Client: Which surface does my antibody Fv cover on this DUF218 domain-containing protein from unclassified Bacteroidota?

Target: MLLFFSNNFVFDEFMRSWEMKMVNINGKNYDVGVLLGGGIVTYDKAFDRYIFRKNTDRLWQTIELYKTGIIKKMLISGGPGSLSYRNYNEADLIKKYLLRIGIDSADIIVDNKSDNTYQNAFYCAKIIKEVFPNGKYLLITSSYHMRRSNACFAKQGIVADLYPVDKYAGDVRNMNLEHIIVPNIITFSNWSLLFHEWIGYVVYLFSGYL

Starting Fv: VH: EVQLQESGPSLVKPSQTLSLTCSVTGDSVDLGLNSWIRKFPGNKLEYMGYIDQNGDIYYHPSLKSRISITRDTSKNQYYLQLNSVTTEDTATYYCARGYAFYWGQGTSVTVSS VL: DIVLTQSPATLSVTPGDSVSLSCRASQSISNYLHWYQQKSHESPRLLIKYANQLDSGIPSRFSGSGSGTDFTLSINSVETEDFGMYFCQQNKKTIKTFGGGTKLEIK

This is the structural model for those sequences.
């Protein structure tokens, strides 16, 4: 059991089967890119400083898509949940950061009501249907989270192209001998992430969220 | 389908405050972008400002010293207050949603002594 | 402020004619240009959103084109119900603005 869950190669095979593939975005542009929050940034009041967390690739990839013209506007969805910290909402905090680095406020739309992935889909769908009816949408979240997120959005009637980021396994196997054989403590943490998504998917199925 | 209905006085004296109400039906006032737009005599339209779904408020710079937009989710309404009105504020006032994708019927307001 | 200049100010036509209305922006607004129709004693009605997307329920004789600074609303075979005011509106920037309008009237 310990050797199984400490093995990077074994983990990668399970994660690869779960991660979703990106749609080909070459030559495409989108009316809105939907950034799903959760563990992206916190704020240090004492130093007036943003602290970027585990899922920051979601944010950096979204900024790049915007700066290169692939997405015209950003819809930031996160809201308070089990990861809420005192005196802030993550989506509002991301907006404040984007404004600080010079992104036009007219290009940033926020959902600060969501506490979970179902609510991300519900509130984002309301905004999308009102502001971007019949538009082209790009869903941006970590590769491990994409399957559950996309299923929630589809339930709300939103068909988006998928831009999974923050990949753990990816499409290409790492055949390095150390990766295949040597136990790694980080792999246990990665399994926790995968189990969370598996359990969350099942719970969402029984709740009618999918 | 969202529906918008303006209400308020049709006549306001100069230097007073114009107060208008927009009643929203068919959707919640805090799930969309709600705005106030006015049409002057002579068919000129001015986008006065809006309140977004998060409660963030944006005003036209020419009005920001005397305009206030608020909402009340329990009544499903949002409001316009325009202070210190003059005869130049005589217009038809519209509430709108989705920036300007959905419009109310409009209410005519005359500012005169 | 982004200034939207509509031309012509008035356009007189006979039902059945095809017409084009122009809206020019003072700076690039990408495709964030919307077209509205207002008939006498009615509220404005959305026709075209995002330069070229026909709103639900709008007749197919209406179409929009353009990007950047130059935009056109086209009406193929004008009908008697089409006469009235036409406005363009931008929402590229936080400060939203309207054009001055084009009156479409019967010749």
């Amino acid at each position: 059991m310990l050797l199984f869950f400490s093995n990077n190669f074994v983990f990668d095979e399970f994660m690869r089967s779960w991660e979703m593939k990106m749609v080909n975005i070459n030559g495409k542009n989108y009316d809105v890119g939907v950034l799903l929050g959760g563990g992206i940034v916190t704020y240090d009041k004492a130093f007036d400083r943003y602290i970027f967390r585990k899922n920051t690739d979601r944010l950096w990839q979204t900024i790049e898509l915007y700066k290169t013209g692939i997405i015209k506007k950003m819809l930031i969805s996160g809201g308070p949940g089990s990861l809420s910290y005192r005196n802030y909402n993550e989506a509002d905090l991301i907006k404040k950061y984007l404004l600080r680095i010079g992104i036009d406020s007219a290009d940033i739309i926020v959902d600060n009501k969501s506490d979970n992935t179902y609510q991300n889909a519900f509130y984002c769908a309301k905004i999308i249907k009102e502001v971007f009816p019949n538009g082209k949408y790009l869903l941006i979240t970590s590769s491990y989270h994409m399957r559950r997120s996309n299923a929630c959005f589809a339930k709300q009637g939103i068909v988006a192209d998928l831009y999974p980021v923050d990949k753990y396994a990816g499409d290409v196997r790492n055949m390095n001998l150390e990766h295949i054989i040597v136990p790694n403590i980080i792999t246990f943490s990665n399994w926790s992430l995968l189990f969370h998504e598996w359990i969350g998917y099942v719970v969402y199925l029984f709740s009618g969220y999918l | 389908e969202v529906q918008l209905q303006e209400s308020g006085p049709s006549l306001v004296k100069p230097s007073q405050t114009l107060s208008l109400t927009c009643s929203v039906t068919g959707d919640s006032v805090d799930l969309g972008l709600n705005s106030w737009i006015r049409k002057f005599p002579g068919n000129k339209l001015e986008y006065m400002g809006y309140i977004d779904q998060n409660g963030d408020i944006y005003y036209h710079p020419s009005l920001k010293s005397r305009i206030s937009i608020t909402r009340d989710t329990s009544k499903n309404q949002y409001y316009l207050q325009l202070n210190s009105v003059t005869t130049e504020d005589t217009a038809t006032y519209y509430c709108a949603r989705g920036y300007a994708f959905y419009w109310g019927q409009g209410t005519s307001v005359t500012v005169s002594s | 402020d982004i200034v939207l200049t509509q031309s012509p100010a008035t356009l007189s036509v006979t039902p059945g004619d095809s017409v084009s209305l122009s809206c020019r922006a003072s700076q690039s607004i990408s495709n964030y240009l919307h077209w509205y129709q207002q008939k006498s004693h009615e509220s404005p009605r959305l026709l075209i959103k995002y330069a070229n997307q026909l709103d639900s329920g709008i007749p197919s004789r209406f179409s929009g084109s353009g990007s950047g600074t130059d935009f056109t609303l086209s009406i193929n075979s004008v009908e008697t119900e089409d006469f009235g005011m036409y406005f363009c509106q931008q929402n590229k920037k936080t400060i939203k603005t309207f054009g001055g309008g084009t009156k479409l009237e019967i010749k």

Consultant: It covers parts of several helices and the neighbouring strands and loops, where hydrophobic side chains lie among charged ones. Every structure and binding effect here is computed, not measured. Numbering is sequential along each chain. Binder residues carry HC or LC for heavy or light chain; all others are the target's.

Client: Does the design with HC Gln53→Trp move binding up, down, or leave it flat?

Consultant: Up, by prediction, making it the running best. This CDR-H2 position keeps its hydrogen bonds to Val110 and Lys113. Glutamine packs against Ile127, while the broad indole also reaches Ile109 and Val131. Covering that hydrophobic patch probably outweighs a lost salt bridge between HC Asp56 and Lys95.

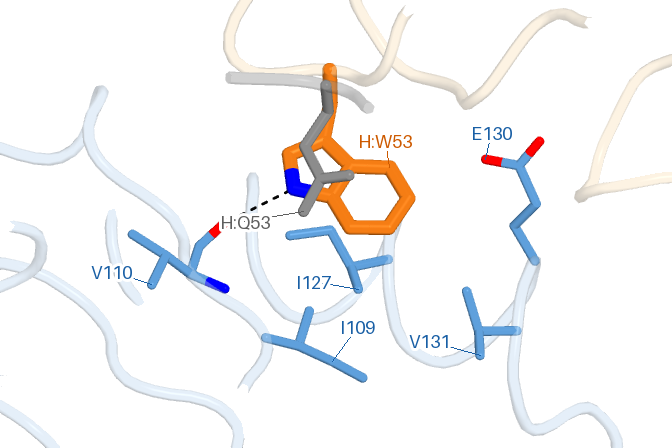
HC Gln53→Trp near Ile109, Ile127 and Val131, with the old side chain gray, the new one orange and target residues blue. In every panel, a dashed line is a polar contact in that particular model; the discussion ignores those that don't recur across predictions.

Client: Does HC Gly98→Thr enhance binding?

Consultant: No, predicted binding falls, so glycine stays. Its backbone, in CDR-H3, hydrogen-bonds to Glu130. Threonine makes no lasting contact, and HC Leu33 loses its own backbone bond to Glu130. A branched side chain may distort the loops around that glutamate.

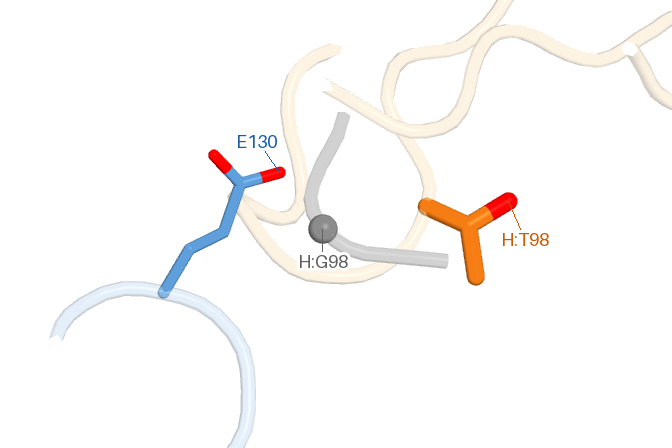
HC Gly98→Thr beside Glu130.

Client: Is HC Asn54→Thr likely to hurt the interaction?

Consultant: No, it is predicted to help, and joins the running best. Asparagine hydrogen-bonds to the backbone of Val110 and Asn112; threonine packs against both instead. Next door, HC Trp53 trades its bond to Val110 for one to Glu130. The gain may reflect the loop settling differently more than threonine itself.

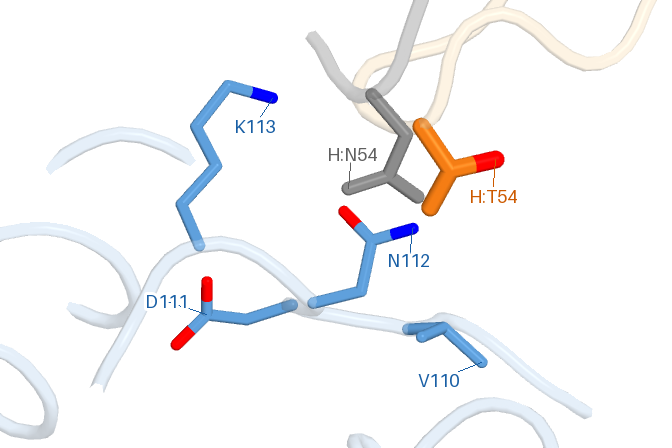
HC Asn54→Thr beside Val110 and Asn112.

Client: Should I expect HC Leu33→Ile + HC Tyr99→Lys to boost binding?

Consultant: No, expect a steep decline, so neither is kept. In the running best, HC Leu33 bonds to Glu130 and HC Tyr99 lies against Val131. The variant cannot be placed reliably, so its contacts are unknown. Putting a charge beside hydrophobic Val131 could be costly, but either swap may be responsible.

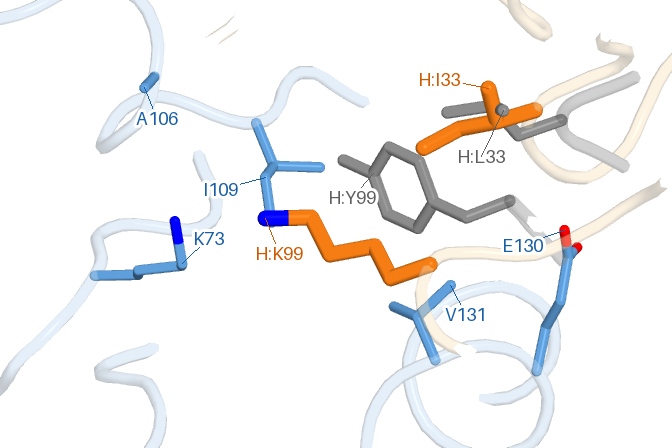
HC Leu33→Ile + HC Tyr99→Lys laid onto the earlier design's pose, near Ile109, Glu130 and Val131.

Client: What is the verdict on HC Trp53→Met + LC Thr94→Asn: tighter, looser, or the same?

Consultant: Much looser, as modelled, and both are dropped. Of the tryptophan's contacts with Ile109, Lys113, Ile127, Glu130 and Val131, methionine retains only Ile127. In CDR-L3, asparagine preserves threonine's hydrogen bond to Ser105 and adds contact with Ala106. Losing the ring seems the likelier cause, though the swaps come together.

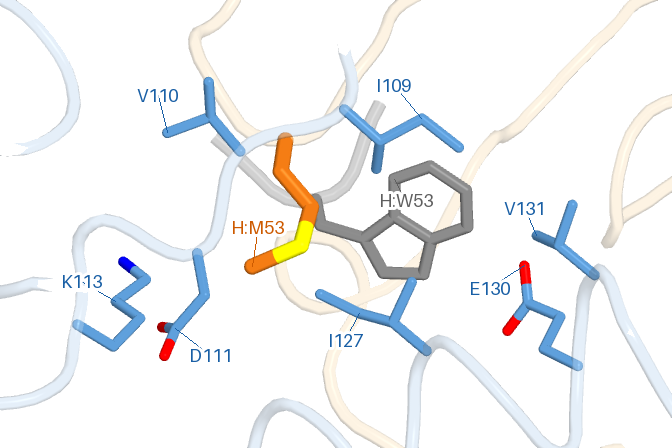
HC Trp53→Met near Ile109, Ile127 and Val131.

Client: Up, down, or flat for HC Leu33→Phe + LC Thr94→His?

Consultant: Up, in the prediction, and both enter the running best. In CDR-H1, phenylalanine keeps the backbone bond to Glu130 and adds packing on Ile109, Ile127 and Val131. HC Trp53 gives up Ile109 and its Glu130 bond, but gains Tyr123 and a hydrogen bond to Asp111. Histidine keeps the Ser105 bond, packs against Ser105 and Ala106, and bonds to the backbone of both. Either swap could supply the gain.

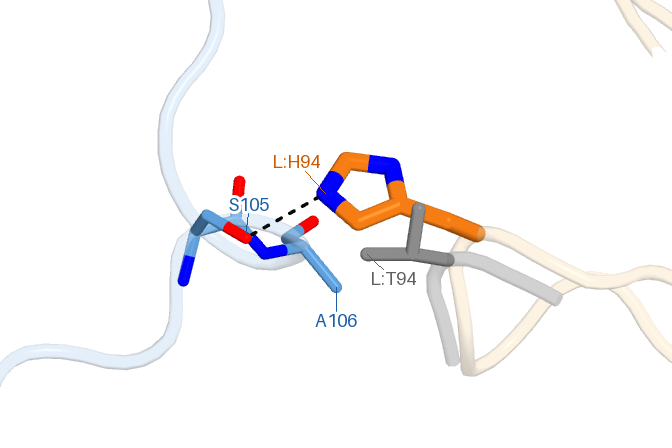
LC Thr94→His beside Ser105 and Ala106.

Client: Does HC Asp52→Ser strengthen binding?

Consultant: No, predicted binding is essentially unaltered, and aspartate stays. It only grazes Lys95, and serine has no persistent partner, so there is apparently little to lose.

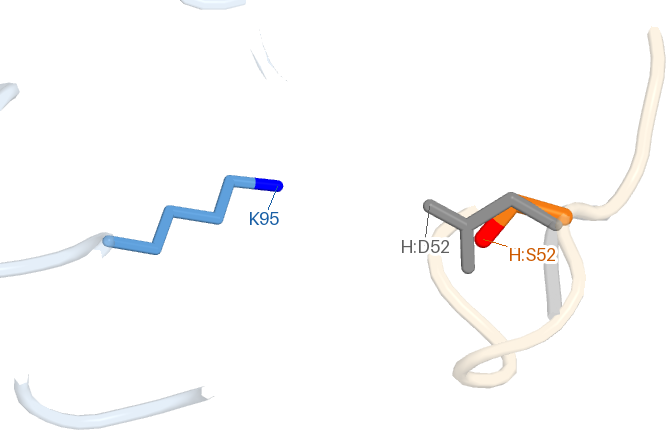
HC Asp52→Ser near Lys95.

Client: Would HC Leu31→Phe + HC Thr54→Val hurt?

Consultant: Yes, it is predicted to hurt badly, so the running best stands. Phenylalanine touches the same Lys113, Tyr123 and Lys126 as leucine. Valine, lacking threonine's hydroxyl, keeps Asn112 but loses Val110, and HC Trp53 loses its Asp111 bond. The swaps flank that tryptophan, and either might displace it.

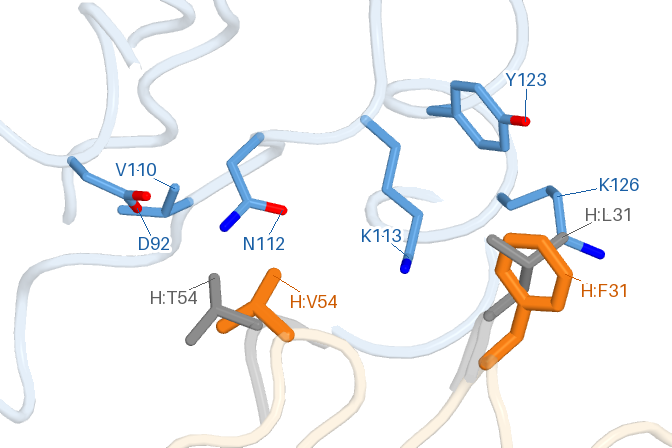
HC Leu31→Phe + HC Thr54→Val among Val110, Asn112, Lys113, Tyr123 and Lys126.

Client: Should I expect a boost from LC Ser30→Ile?

Consultant: No, expect no real change, and serine remains. Both side chains merely brush Lys72 from CDR-L1, so the added hydrophobic bulk probably finds nothing to cover.

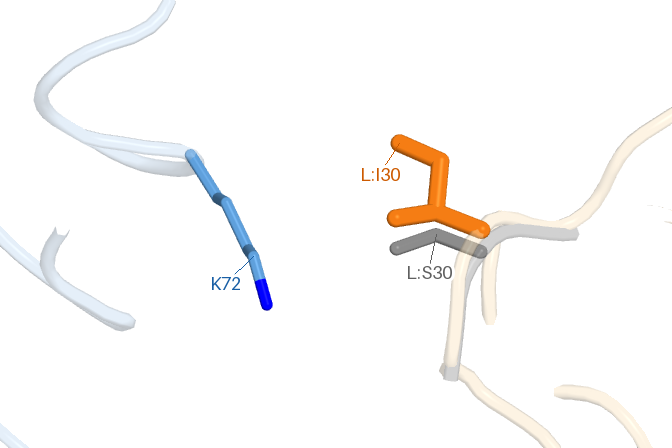
LC Ser30→Ile near Lys72.

Client: Tighter, looser, or the same with HC Tyr102→Phe?

Consultant: Far looser, by prediction, so tyrosine stays. It only skims Lys129 and Glu130, and phenylalanine has no stable contact, which hardly explains such a drop. However, HC Phe33 loses Ile127 and its Glu130 bond, and HC Trp53 loses its Asp111 bond. The hydroxyl may support the interface indirectly.

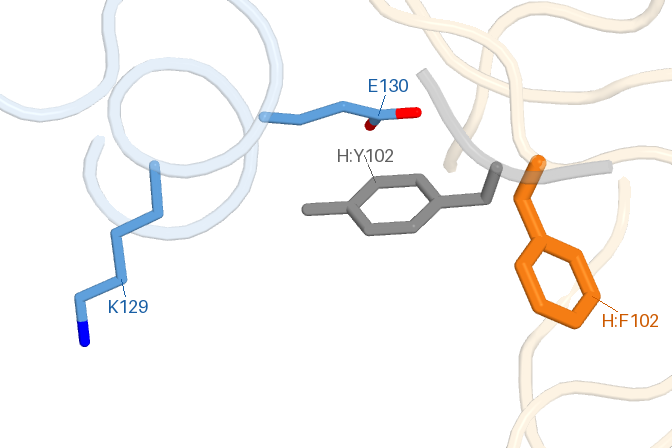
HC Tyr102→Phe near Lys129 and Glu130.

Client: Is binding up, down, or flat with HC Thr54→Asn?

Consultant: Flat, as computed, and threonine is retained. Asparagine now packs against Val110 and Asn112 too, and adds a hydrogen bond to Asp92. Threonine's earlier advantage thus seems to depend on its surroundings; here either small polar residue serves.

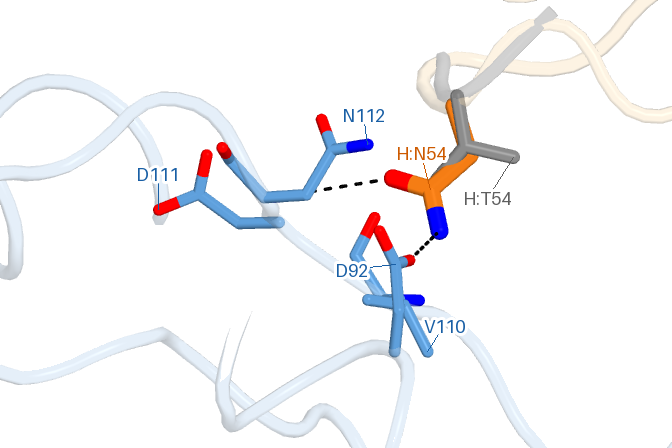
HC Thr54→Asn near Asp92, Val110 and Asn112.

Client: Does HC Asp56→Phe enhance binding?

Consultant: No, modelled binding barely moves, so the swap is left out. The salt bridge to Lys95 disappears, and the ring finds no steady partner. That bridge probably contributes little, as is common for charge pairs exposed to water.

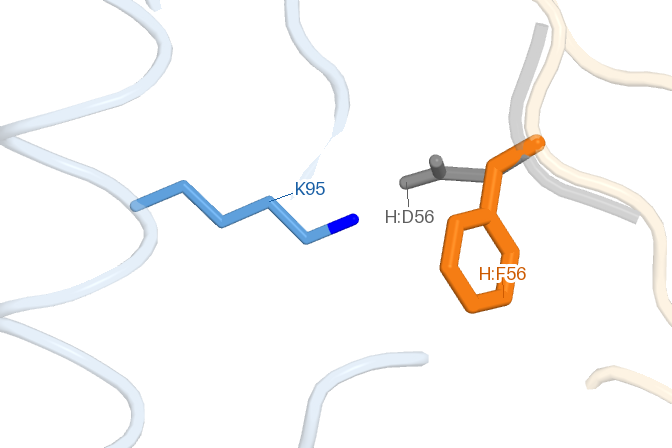
HC Asp56→Phe near Lys95.

Client: Is HC Thr54→Tyr + HC Tyr58→Glu likely to do harm?

Consultant: Yes, severe harm is predicted, and neither carries forward. The new tyrosine keeps Val110 and Asn112 and bonds to Asp92. Glutamate loses HC Tyr58's hydrogen bond to Lys95 and forms no salt bridge in its place. HC Trp53 also loses its bonds to Asp111 and Lys113. Crowding beside the tryptophan is plausible, but the two swaps cannot be separated.

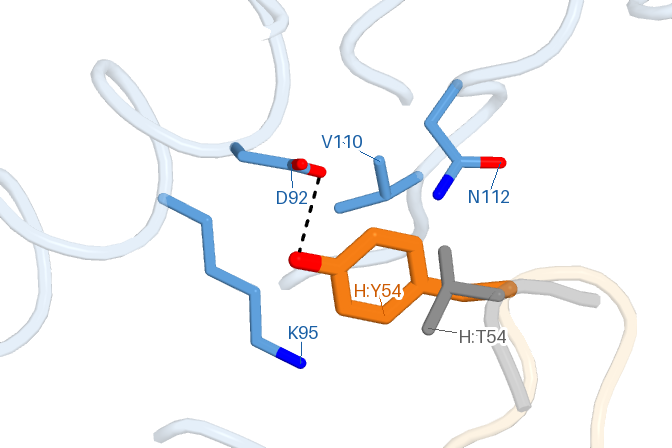
HC Thr54→Tyr near Asp92, Val110 and Asn112.

Client: Should HC Phe33→Ile boost binding?

Consultant: No, expect a decline, so phenylalanine stays. Isoleucine holds the backbone bond to Glu130 but loses the packing on Ile109, Ile127 and Val131, while HC Trp53 loses its Asp111 and Lys113 bonds. This single swap suggests the ring itself matters, reaching a patch that shorter side chains miss.

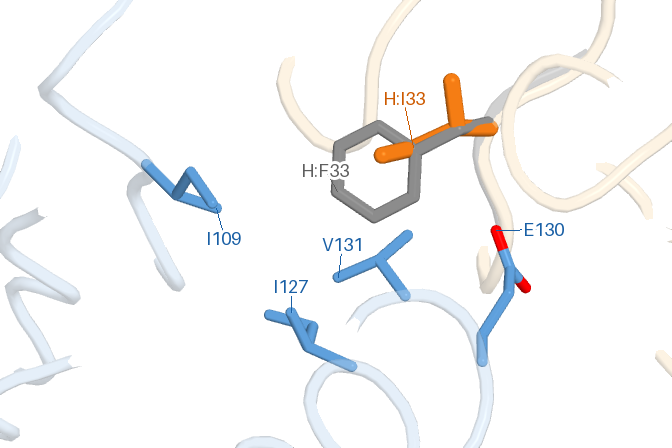
HC Phe33→Ile near Ile109, Ile127, Glu130 and Val131.

Client: And the verdict on HC Phe33→Arg?

Consultant: Much looser, in the prediction, and it is dropped. Arginine also keeps the backbone bond to Glu130, but forms no salt bridge with it and loses the hydrophobic packing. HC Trp53 again loses its Asp111 bond. Length alone seems insufficient, and a charge probably suits this patch poorly.

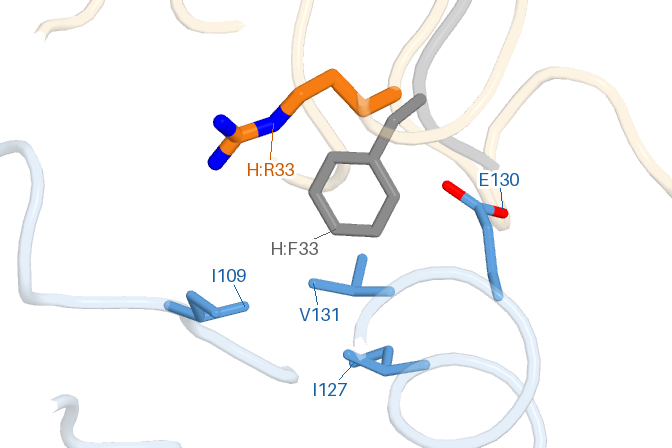
HC Phe33→Arg near Ile109, Ile127, Glu130 and Val131.

Client: Which design is best overall?

Consultant: The one with HC Leu33→Phe + HC Gln53→Trp + HC Asn54→Thr + LC Thr94→His. It is predicted to bind far better than the start, with a confidently modelled interface.

Final Fv: VH: EVQLQESGPSLVKPSQTLSLTCSVTGDSVDLGFNSWIRKFPGNKLEYMGYIDWTGDIYYHPSLKSRISITRDTSKNQYYLQLNSVTTEDTATYYCARGYAFYWGQGTSVTVSS VL: DIVLTQSPATLSVTPGDSVSLSCRASQSISNYLHWYQQKSHESPRLLIKYANQLDSGIPSRFSGSGSGTDFTLSINSVETEDFGMYFCQQNKKHIKTFGGGTKLEIK

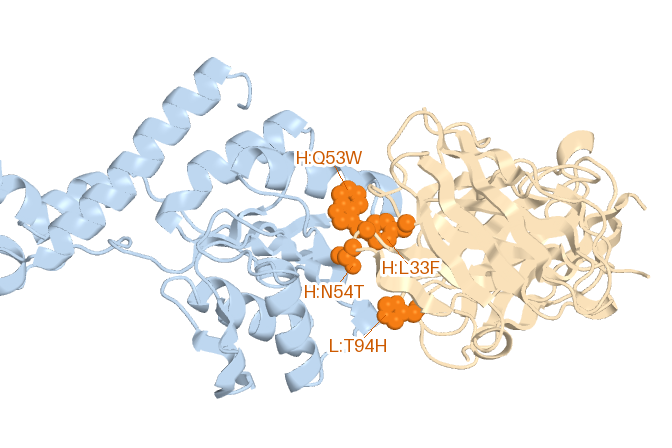
The final complex, with the target pale blue, the binder pale orange and side chains that differ from the start as orange spheres.

Client: What does this target want from a binder?

Consultant: The predictions favor aromatic rings on and beside its hydrophobic patch: HC Phe33 over Ile109, Ile127 and Val131, and HC Trp53 against Tyr123 and Ile127, bonded to Asp111 and Lys113. They favor a small polar residue at HC 54, and keeping HC Gly98 and HC Tyr102 near Glu130. LC His94 fits Ser105 and Ala106, though its separate contribution is unknown. HC 52, HC 56 and LC 30 tolerate the swaps tried without gaining.

They argue against a shorter or charged side chain at HC 33, a branched one at HC 98, and removing the hydroxyl at HC 102. On the weaker evidence of paired swaps, they also favor keeping HC Leu31, HC Tyr58 and HC Tyr99, and avoiding extra bulk on either side of HC Trp53.